The target is an acyl carrier protein from Enterobacterales, possibly a single domain of it: MDVFLMADRDFEKEVIDYLMERYPIRSHWFKPGYKQITKDWTLNDDFRLVPEDAEDMLLDVFTHFNIDYSDMDTRNYIEYEYPFWQKKPEIEIKPLTVAMIIESAKAGRWLYD

The starting antibody Fv, with heavy (H:) and light (L:) chains each numbered sequentially and target residues left unprefixed, is: VH: QVQLQQSDAELVKPGASVKISCKASGYTYKKYEMHWVKQKPEQGLEWIGYIFMYNGGTKYNEKFKGKATLTADKSSSTAYMQLNSLTSEDSAVYFCKMPPGYYWGQGTTLTVSS VL: DIVMTQSQKFMSTSLGNRVSVTCKASQNVENYLAWFQQKPGQSPKTLIYSANYRLSGVPDRFTGSGSGTDFTLTINNVQSEDLAEYFCQQYDSWPLTFGGGTKLEIK

All structures and binding effects described here are computed predictions, not measurements.

## Mutant 1

Problem: L:Asp92, in CDR-L3, only grazes Lys31 and Pro32. What comes of changing aspartate 92 to tyrosine?

Solution: The predicted effect is neutral, and the starting design stays. The tyrosine hydrogen-bonds to Lys31, but a bond to a flexible, solvated lysine probably adds little.

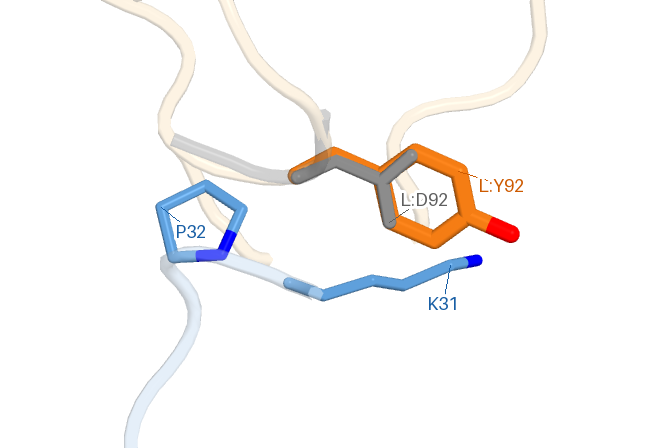
L:Asp92 to tyrosine beside Lys31 and Pro32, with the old side chain gray, the new one orange and the target blue. These views use one predicted model apiece and draw its polar contacts as dashes; some don't hold up in repeat predictions, and the text doesn't count them.

## Mutant 2

Problem: H:Lys31 in CDR-H1 forms a salt bridge with Asp53. L:Tyr91 in CDR-L3 rests on Pro32 and Gly33, bonding to the latter backbone to backbone. What if lysine 31 goes to serine and tyrosine 91 to valine?

Solution: The modelled interface deteriorates sharply, and no reliable binding arrangement emerges. Serine cannot form the salt bridge, and branched valine may disturb the backbone bond, but their effects cannot be separated.

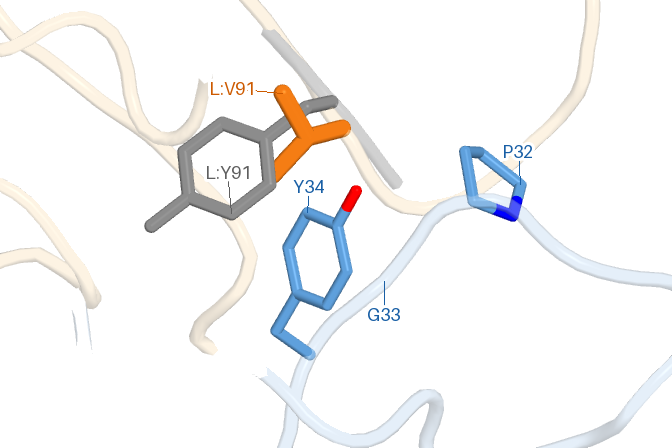
L:Tyr91 to valine, with Pro32, Gly33 and Tyr34.

## Mutant 3

Problem: H:Tyr27 in CDR-H1 lies against Arg22 and hydrogen-bonds to its backbone. L:Tyr53 in CDR-L2 touches and hydrogen-bonds to Asp17. How does the design respond to tyrosine 27 to phenylalanine with tyrosine 53 to glycine?

Solution: The pair is expected to hurt, and the antibody's placement becomes uncertain. Both hydroxyls disappear, along with the whole ring at L:53, and either replacement could be responsible.

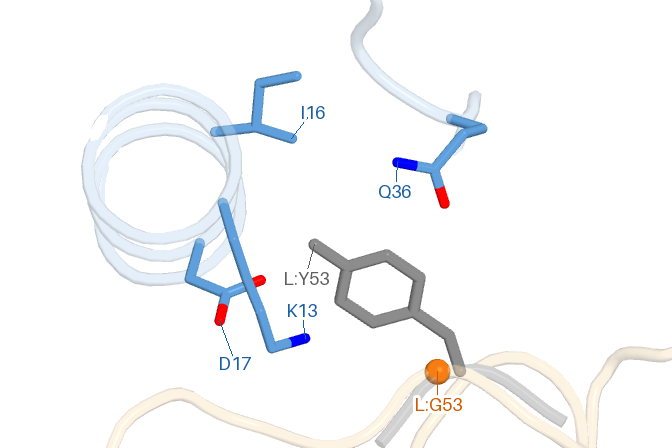
L:Tyr53 to glycine, with Lys13, Ile16, Asp17 and Gln36.

## Mutant 4

Problem: H:Glu33 in CDR-H1 makes a salt bridge with Arg26. L:Trp94 in CDR-L3 covers Arg26, Lys31 and Pro32 and hydrogen-bonds to the Phe30 backbone. What follows from glutamate 33 to tryptophan plus tryptophan 94 to valine?

Solution: The predicted effect is strongly negative, with no trustworthy model of the complex. Arg26 stands to lose both its charge partner and its aromatic cover, which may explain the combined result.

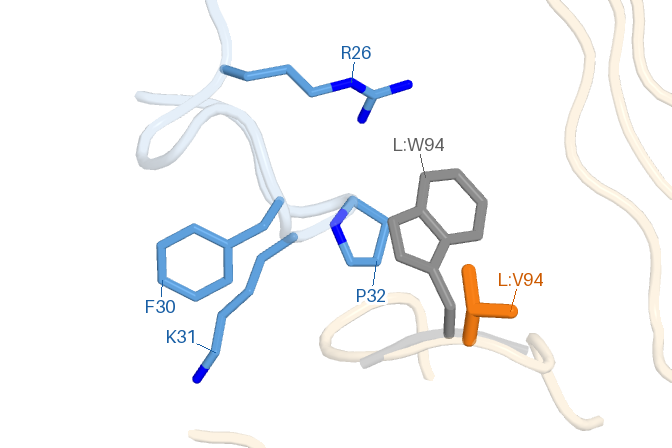
L:Trp94 to valine, superimposed on the earlier design's pose, with Arg26, Phe30, Lys31 and Pro32.

## Mutant 5

Problem: L:Tyr32, in CDR-L1, hydrogen-bonds to Ser27 and sits against Gly33. What does tyrosine 32 to methionine do?

Solution: The modelled interface holds about level, and tyrosine stays. Methionine merely brushes Ser27, Gly33 and Tyr34, suggesting that the original contacts contribute little.

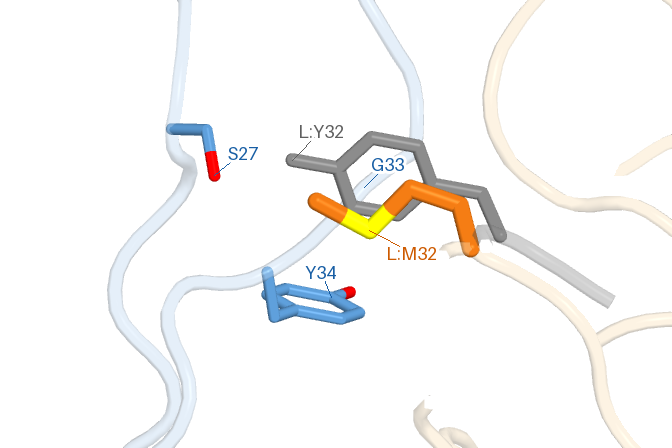
L:Tyr32 to methionine, with Ser27, Gly33 and Tyr34.

## Mutant 6

Problem: L:Tyr91 meets Pro32 and Gly33, while L:Asp92 skims Lys31 and Pro32. What happens with tyrosine 91 to histidine and aspartate 92 to tryptophan?

Solution: Little change is predicted, and neither is kept. Histidine preserves the backbone bond to Gly33 without the packing, and tryptophan leans on Lys31. Elsewhere, L:Tyr49 reaches Tyr34, L:Tyr53 reaches Gln36 and L:Ser56 settles against Asp17. Extra contacts evidently need not make a better design.

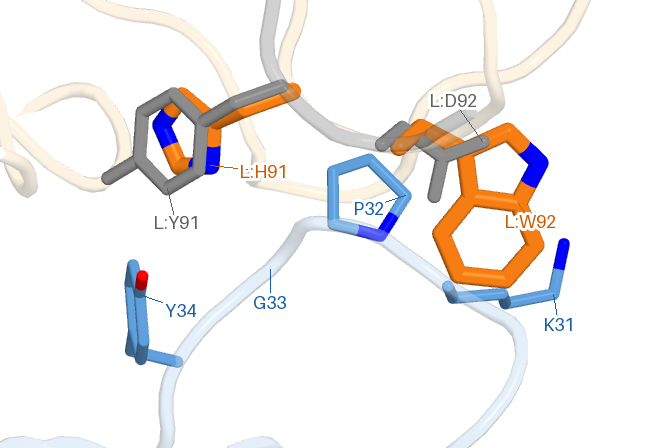
L:Tyr91 to histidine and L:Asp92 to tryptophan, with Lys31, Pro32, Gly33 and Tyr34.

## Mutant 7

Problem: H:Tyr102 in CDR-H3 lies on Met20 and Glu21, and L:Arg54 in CDR-L2 hydrogen-bonds to Lys13 through its backbone. How do tyrosine 102 to phenylalanine and arginine 54 to tyrosine fare?

Solution: The pair is expected neither to help nor to hurt, and is set aside. Phenylalanine keeps the same packing, while tyrosine retains the backbone bond and also touches Lys13. The existing contacts apparently need neither the hydroxyl nor the arginine side chain.

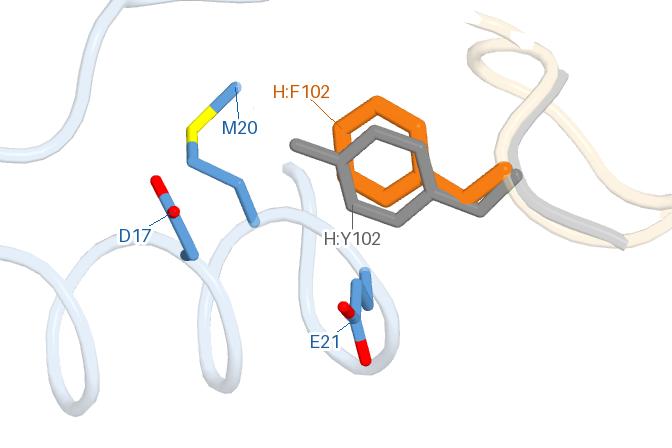
H:Tyr102 to phenylalanine, with Asp17, Met20 and Glu21.

## Mutant 8

Problem: L:Tyr91 has its ring by Pro32 and Gly33 and its backbone bonded to Gly33. What is the effect of tyrosine 91 to aspartate?

Solution: The modelled interface improves, making this the best design so far. Aspartate keeps the backbone bond and the contact with Pro32. H:Glu33 gains a hydrogen bond to Tyr34, and L:Tyr53 touches Gln36. A short polar side chain may let the target loop settle more favorably. Small size alone is a doubtful explanation, since the valine-containing mutant fares badly.

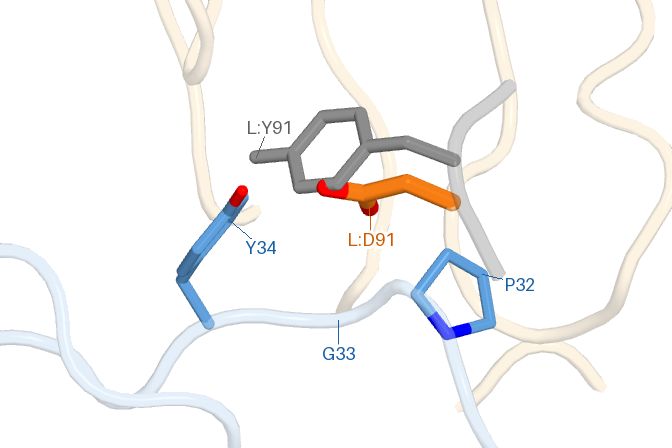
L:Tyr91 to aspartate, with Pro32, Gly33 and Tyr34.

## Mutant 9

Problem: L:Trp94 still spans Arg26, Lys31 and Pro32 and bonds to the Phe30 backbone. What about tryptophan 94 to aspartate?

Solution: This is expected to hurt badly, and no dependable bound position is found. Although the neighboring target residues are positive, a negative charge apparently cannot substitute for a broad ring lying against proline and the long arginine and lysine side chains.

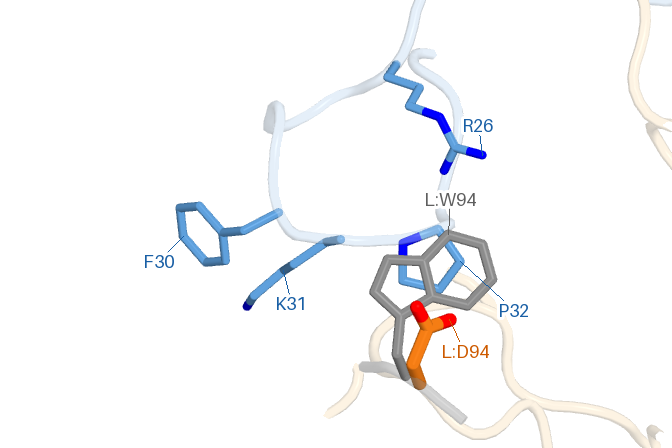
L:Trp94 to aspartate, with Arg26, Phe30, Lys31 and Pro32.

## Mutant 10

Problem: In CDR-H1, H:Tyr29 touches Tyr23 and H:Lys31 pairs with Asp53. What results from tyrosine 29 to phenylalanine and lysine 31 to arginine?

Solution: The predicted effect is negative. Phenylalanine still touches Tyr23, arginine keeps the salt bridge, and both press on Asp53. L:Tyr53 gains contact with Asp17, while L:Tyr49 loses contact with Gln36. These shifts do not clearly explain the decline.

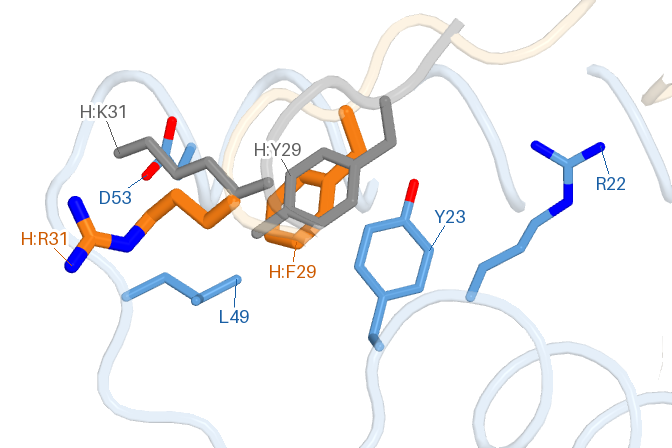
H:Tyr29 to phenylalanine and H:Lys31 to arginine, with Arg22, Tyr23, Leu49 and Asp53.

## Mutant 11

Problem: L:Asp92 remains in faint contact with Lys31 and Pro32. Does aspartate 92 to leucine make a difference?

Solution: The prediction hardly moves, so aspartate stays. Leucine touches the same residues just as lightly. With tyrosine and tryptophan also tolerated, this position seems peripheral.

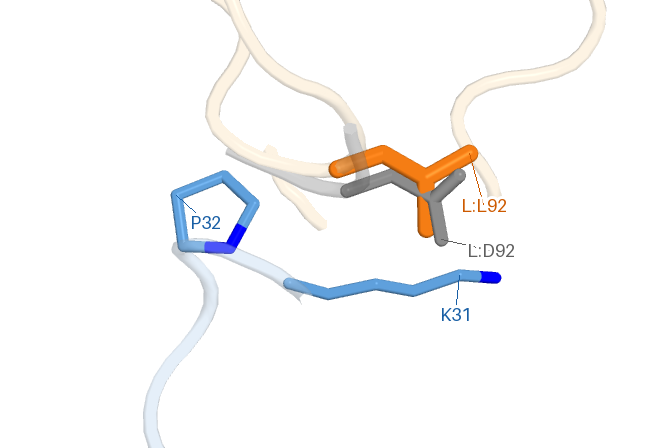
L:Asp92 to leucine, with Lys31 and Pro32.

## Mutant 12

Problem: L:Ser93, in CDR-L3, scarcely reaches Pro32. What does serine 93 to proline bring?

Solution: The modelled interface deteriorates, and the binding geometry becomes unclear. Proline restricts the backbone and removes its amide hydrogen, which may distort the loop that presents L:Trp94.

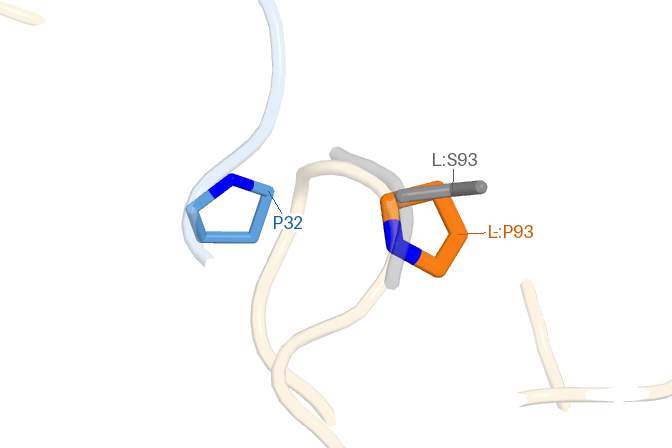
L:Ser93 to proline, with Pro32.

## Mutant 13

Problem: H:Gly101, in CDR-H3, has no consistent contact with the target. What happens on changing glycine 101 to leucine?

Solution: The predicted effect is positive, and leucine joins L:Asp91 in the best design so far. It nestles against Asp17, Met20 and Glu21 on the target helix, probably burying the methionine and the nonpolar stems of the acidic residues.

Framework residue L:Tyr49 now hydrogen-bonds to Asp17, L:Ser50 bonds to Gln36, and H:Val2 touches Glu21. In exchange, H:Tyr29 lets go of Tyr23, H:Tyr102 leaves Glu21, and L:Tyr32 loses its bond to Ser27.

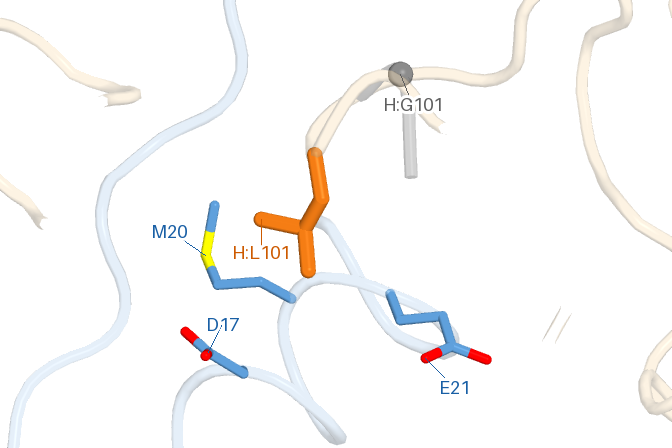
H:Gly101 to leucine, with Asp17, Met20 and Glu21.

## Mutant 14

Problem: L:Tyr49 bonds to Asp17 and rests on Met20, while L:Trp94 bonds to the Phe30 backbone and covers Lys31 and Pro32. Where do tyrosine 49 to phenylalanine and tryptophan 94 to serine lead?

Solution: A large negative effect is predicted, with no convincing docked arrangement. Losing the ring at L:94 could suffice, as the aspartate mutant suggests, so the value of the L:Tyr49 hydroxyl remains unknown.

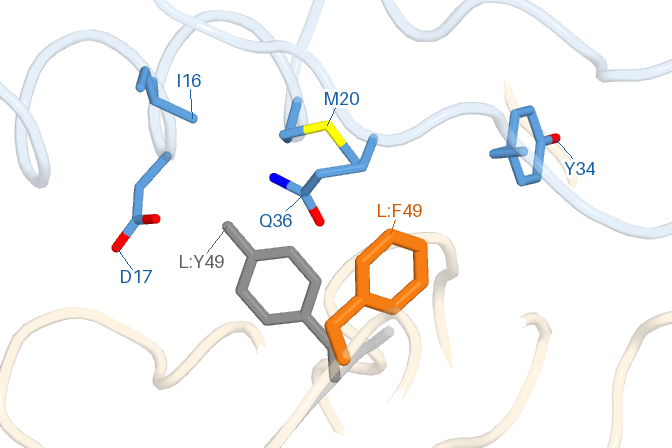
L:Tyr49 to phenylalanine, with Ile16, Asp17, Met20, Tyr34 and Gln36.

## Mutant 15

Problem: H:Gly26 in CDR-H1 grazes Arg22, and L:Tyr53 now lies against Gln36. How does the design take glycine 26 to tyrosine with tyrosine 53 to tryptophan?

Solution: The pair is expected to help, and both enter the best design so far. Tryptophan spreads over Lys13, Ile16 and Gln36 and hydrogen-bonds to Asp17, whereas H:Tyr26 still only grazes Arg22. H:Val2 leaves Glu21, and a close approach between the positive charges of L:Arg54 and Lys13 disappears. The larger ring is a plausible contributor, but neither replacement is tested alone.

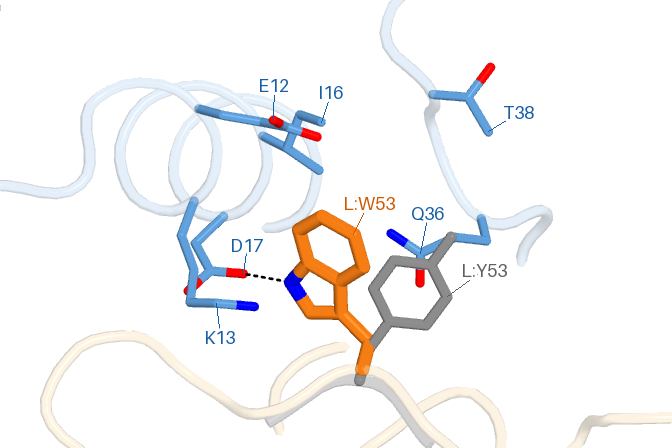
L:Tyr53 to tryptophan, with Lys13, Ile16, Asp17 and Gln36 among the target residues shown.

## Mutant 16

Problem: L:Trp94 continues to cover Lys31 and Pro32 and bond to the Phe30 backbone. What is the outcome of tryptophan 94 to tyrosine?

Solution: The modelled interface is about as good, and tryptophan stays. Tyrosine covers Lys31 and Pro32 without the Phe30 bond, and L:Asp91 slips off Pro32. Set beside valine, aspartate and serine, this suggests that aromatic surface matters more here than the hydrogen bond.

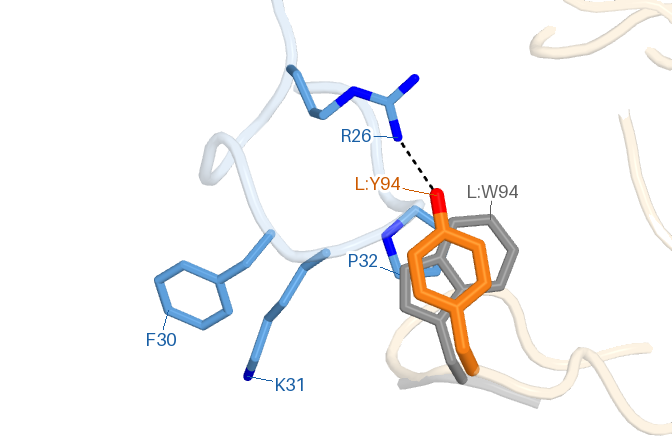
L:Trp94 to tyrosine, with Arg26, Phe30, Lys31 and Pro32.

## Mutant 17

Problem: H:Leu101 sits on Asp17, Met20 and Glu21. L:Ser56, in CDR-L2, hydrogen-bonds to Asp17 and the Lys13 backbone. What if leucine 101 goes to lysine and serine 56 to lysine?

Solution: The predicted effect is negative. L:Lys56 forms a salt bridge with Glu14 but gives up the serine's bonds, H:Lys101 finds no lasting partner, and L:Tyr49 loses its bond to Asp17. Even on an acidic helix, the added positive charges seem a poor trade for close packing and hydrogen bonds.

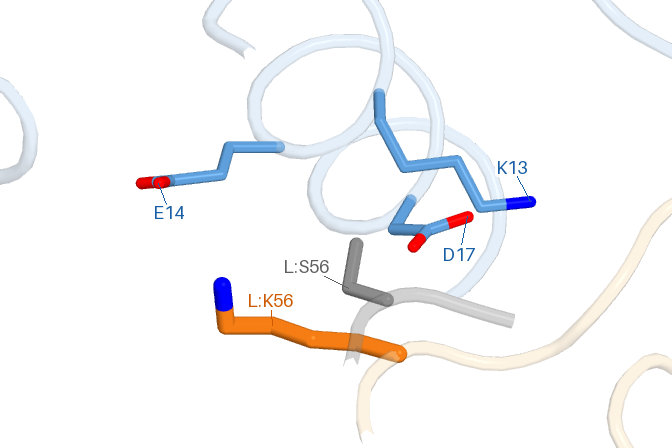
L:Ser56 to lysine, with Lys13, Glu14 and Asp17.

## Mutant 18

Problem: In the best design so far, H:Leu101 contacts Asp17, Met20 and Glu21. What does leucine 101 to glycine do now?

Solution: The modelled interface deteriorates, so leucine stays. Glycine only skims Glu21, supporting the inference that leucine's packing matters even with the later replacements present.

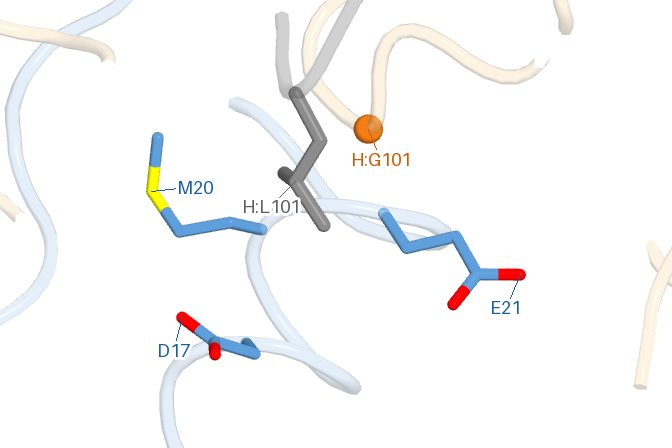
H:Leu101 to glycine, with Asp17, Met20 and Glu21.

## The final design

The best design overall is mutant 15, carrying H:Tyr26, H:Leu101, L:Trp53 and L:Asp91: VH: QVQLQQSDAELVKPGASVKISCKASYYTYKKYEMHWVKQKPEQGLEWIGYIFMYNGGTKYNEKFKGKATLTADKSSSTAYMQLNSLTSEDSAVYFCKMPPLYYWGQGTTLTVSS VL: DIVMTQSQKFMSTSLGNRVSVTCKASQNVENYLAWFQQKPGQSPKTLIYSANWRLSGVPDRFTGSGSGTDFTLTINNVQSEDLAEYFCQQDDSWPLTFGGGTKLEIK

It is predicted to be far better than the starting design, with moderate confidence in the modelled interface.

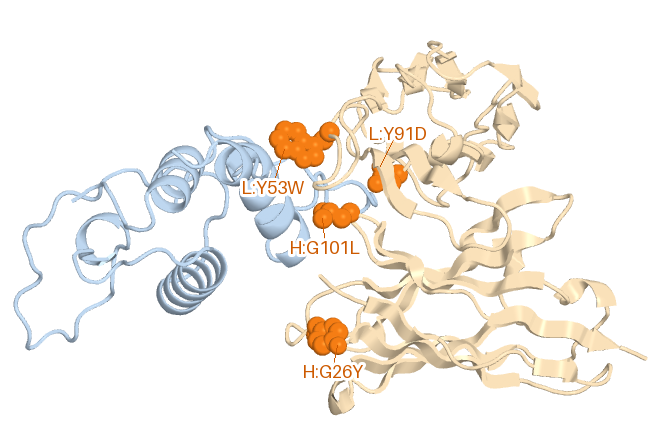
The final complex, with the target pale blue, the binder pale orange and the side chains that differ from the start as orange spheres.

## What this target wants

Along the helix from Lys13 to Arg22, the predictions favor nonpolar packing combined with neutral hydrogen-bond donors. Leucine at H:101 has the clearest support. Tryptophan at L:53 also appears suitable, though its benefit is seen only alongside H:Tyr26. In the final model, L:Tyr49, L:Trp53 and L:Ser56 bond to Asp17, while H:Tyr27 and H:Tyr103 hold Glu21.

On the loop from Arg26 to Tyr34, they favor tryptophan or tyrosine at L:94, and aspartate at L:91 with its backbone bonded to Gly33. H:Glu33 keeps its salt bridge to Arg26, although its contribution is never isolated. L:92 tolerates varied side chains, and L:32 accepts methionine.

The predictions argue against small side chains at L:94, proline at L:93, glycine at H:101, and lysines placed together at H:101 and L:56. They also favor leaving H:Tyr27, H:Tyr29 and H:Lys31 alone, though that caution rests only on paired replacements.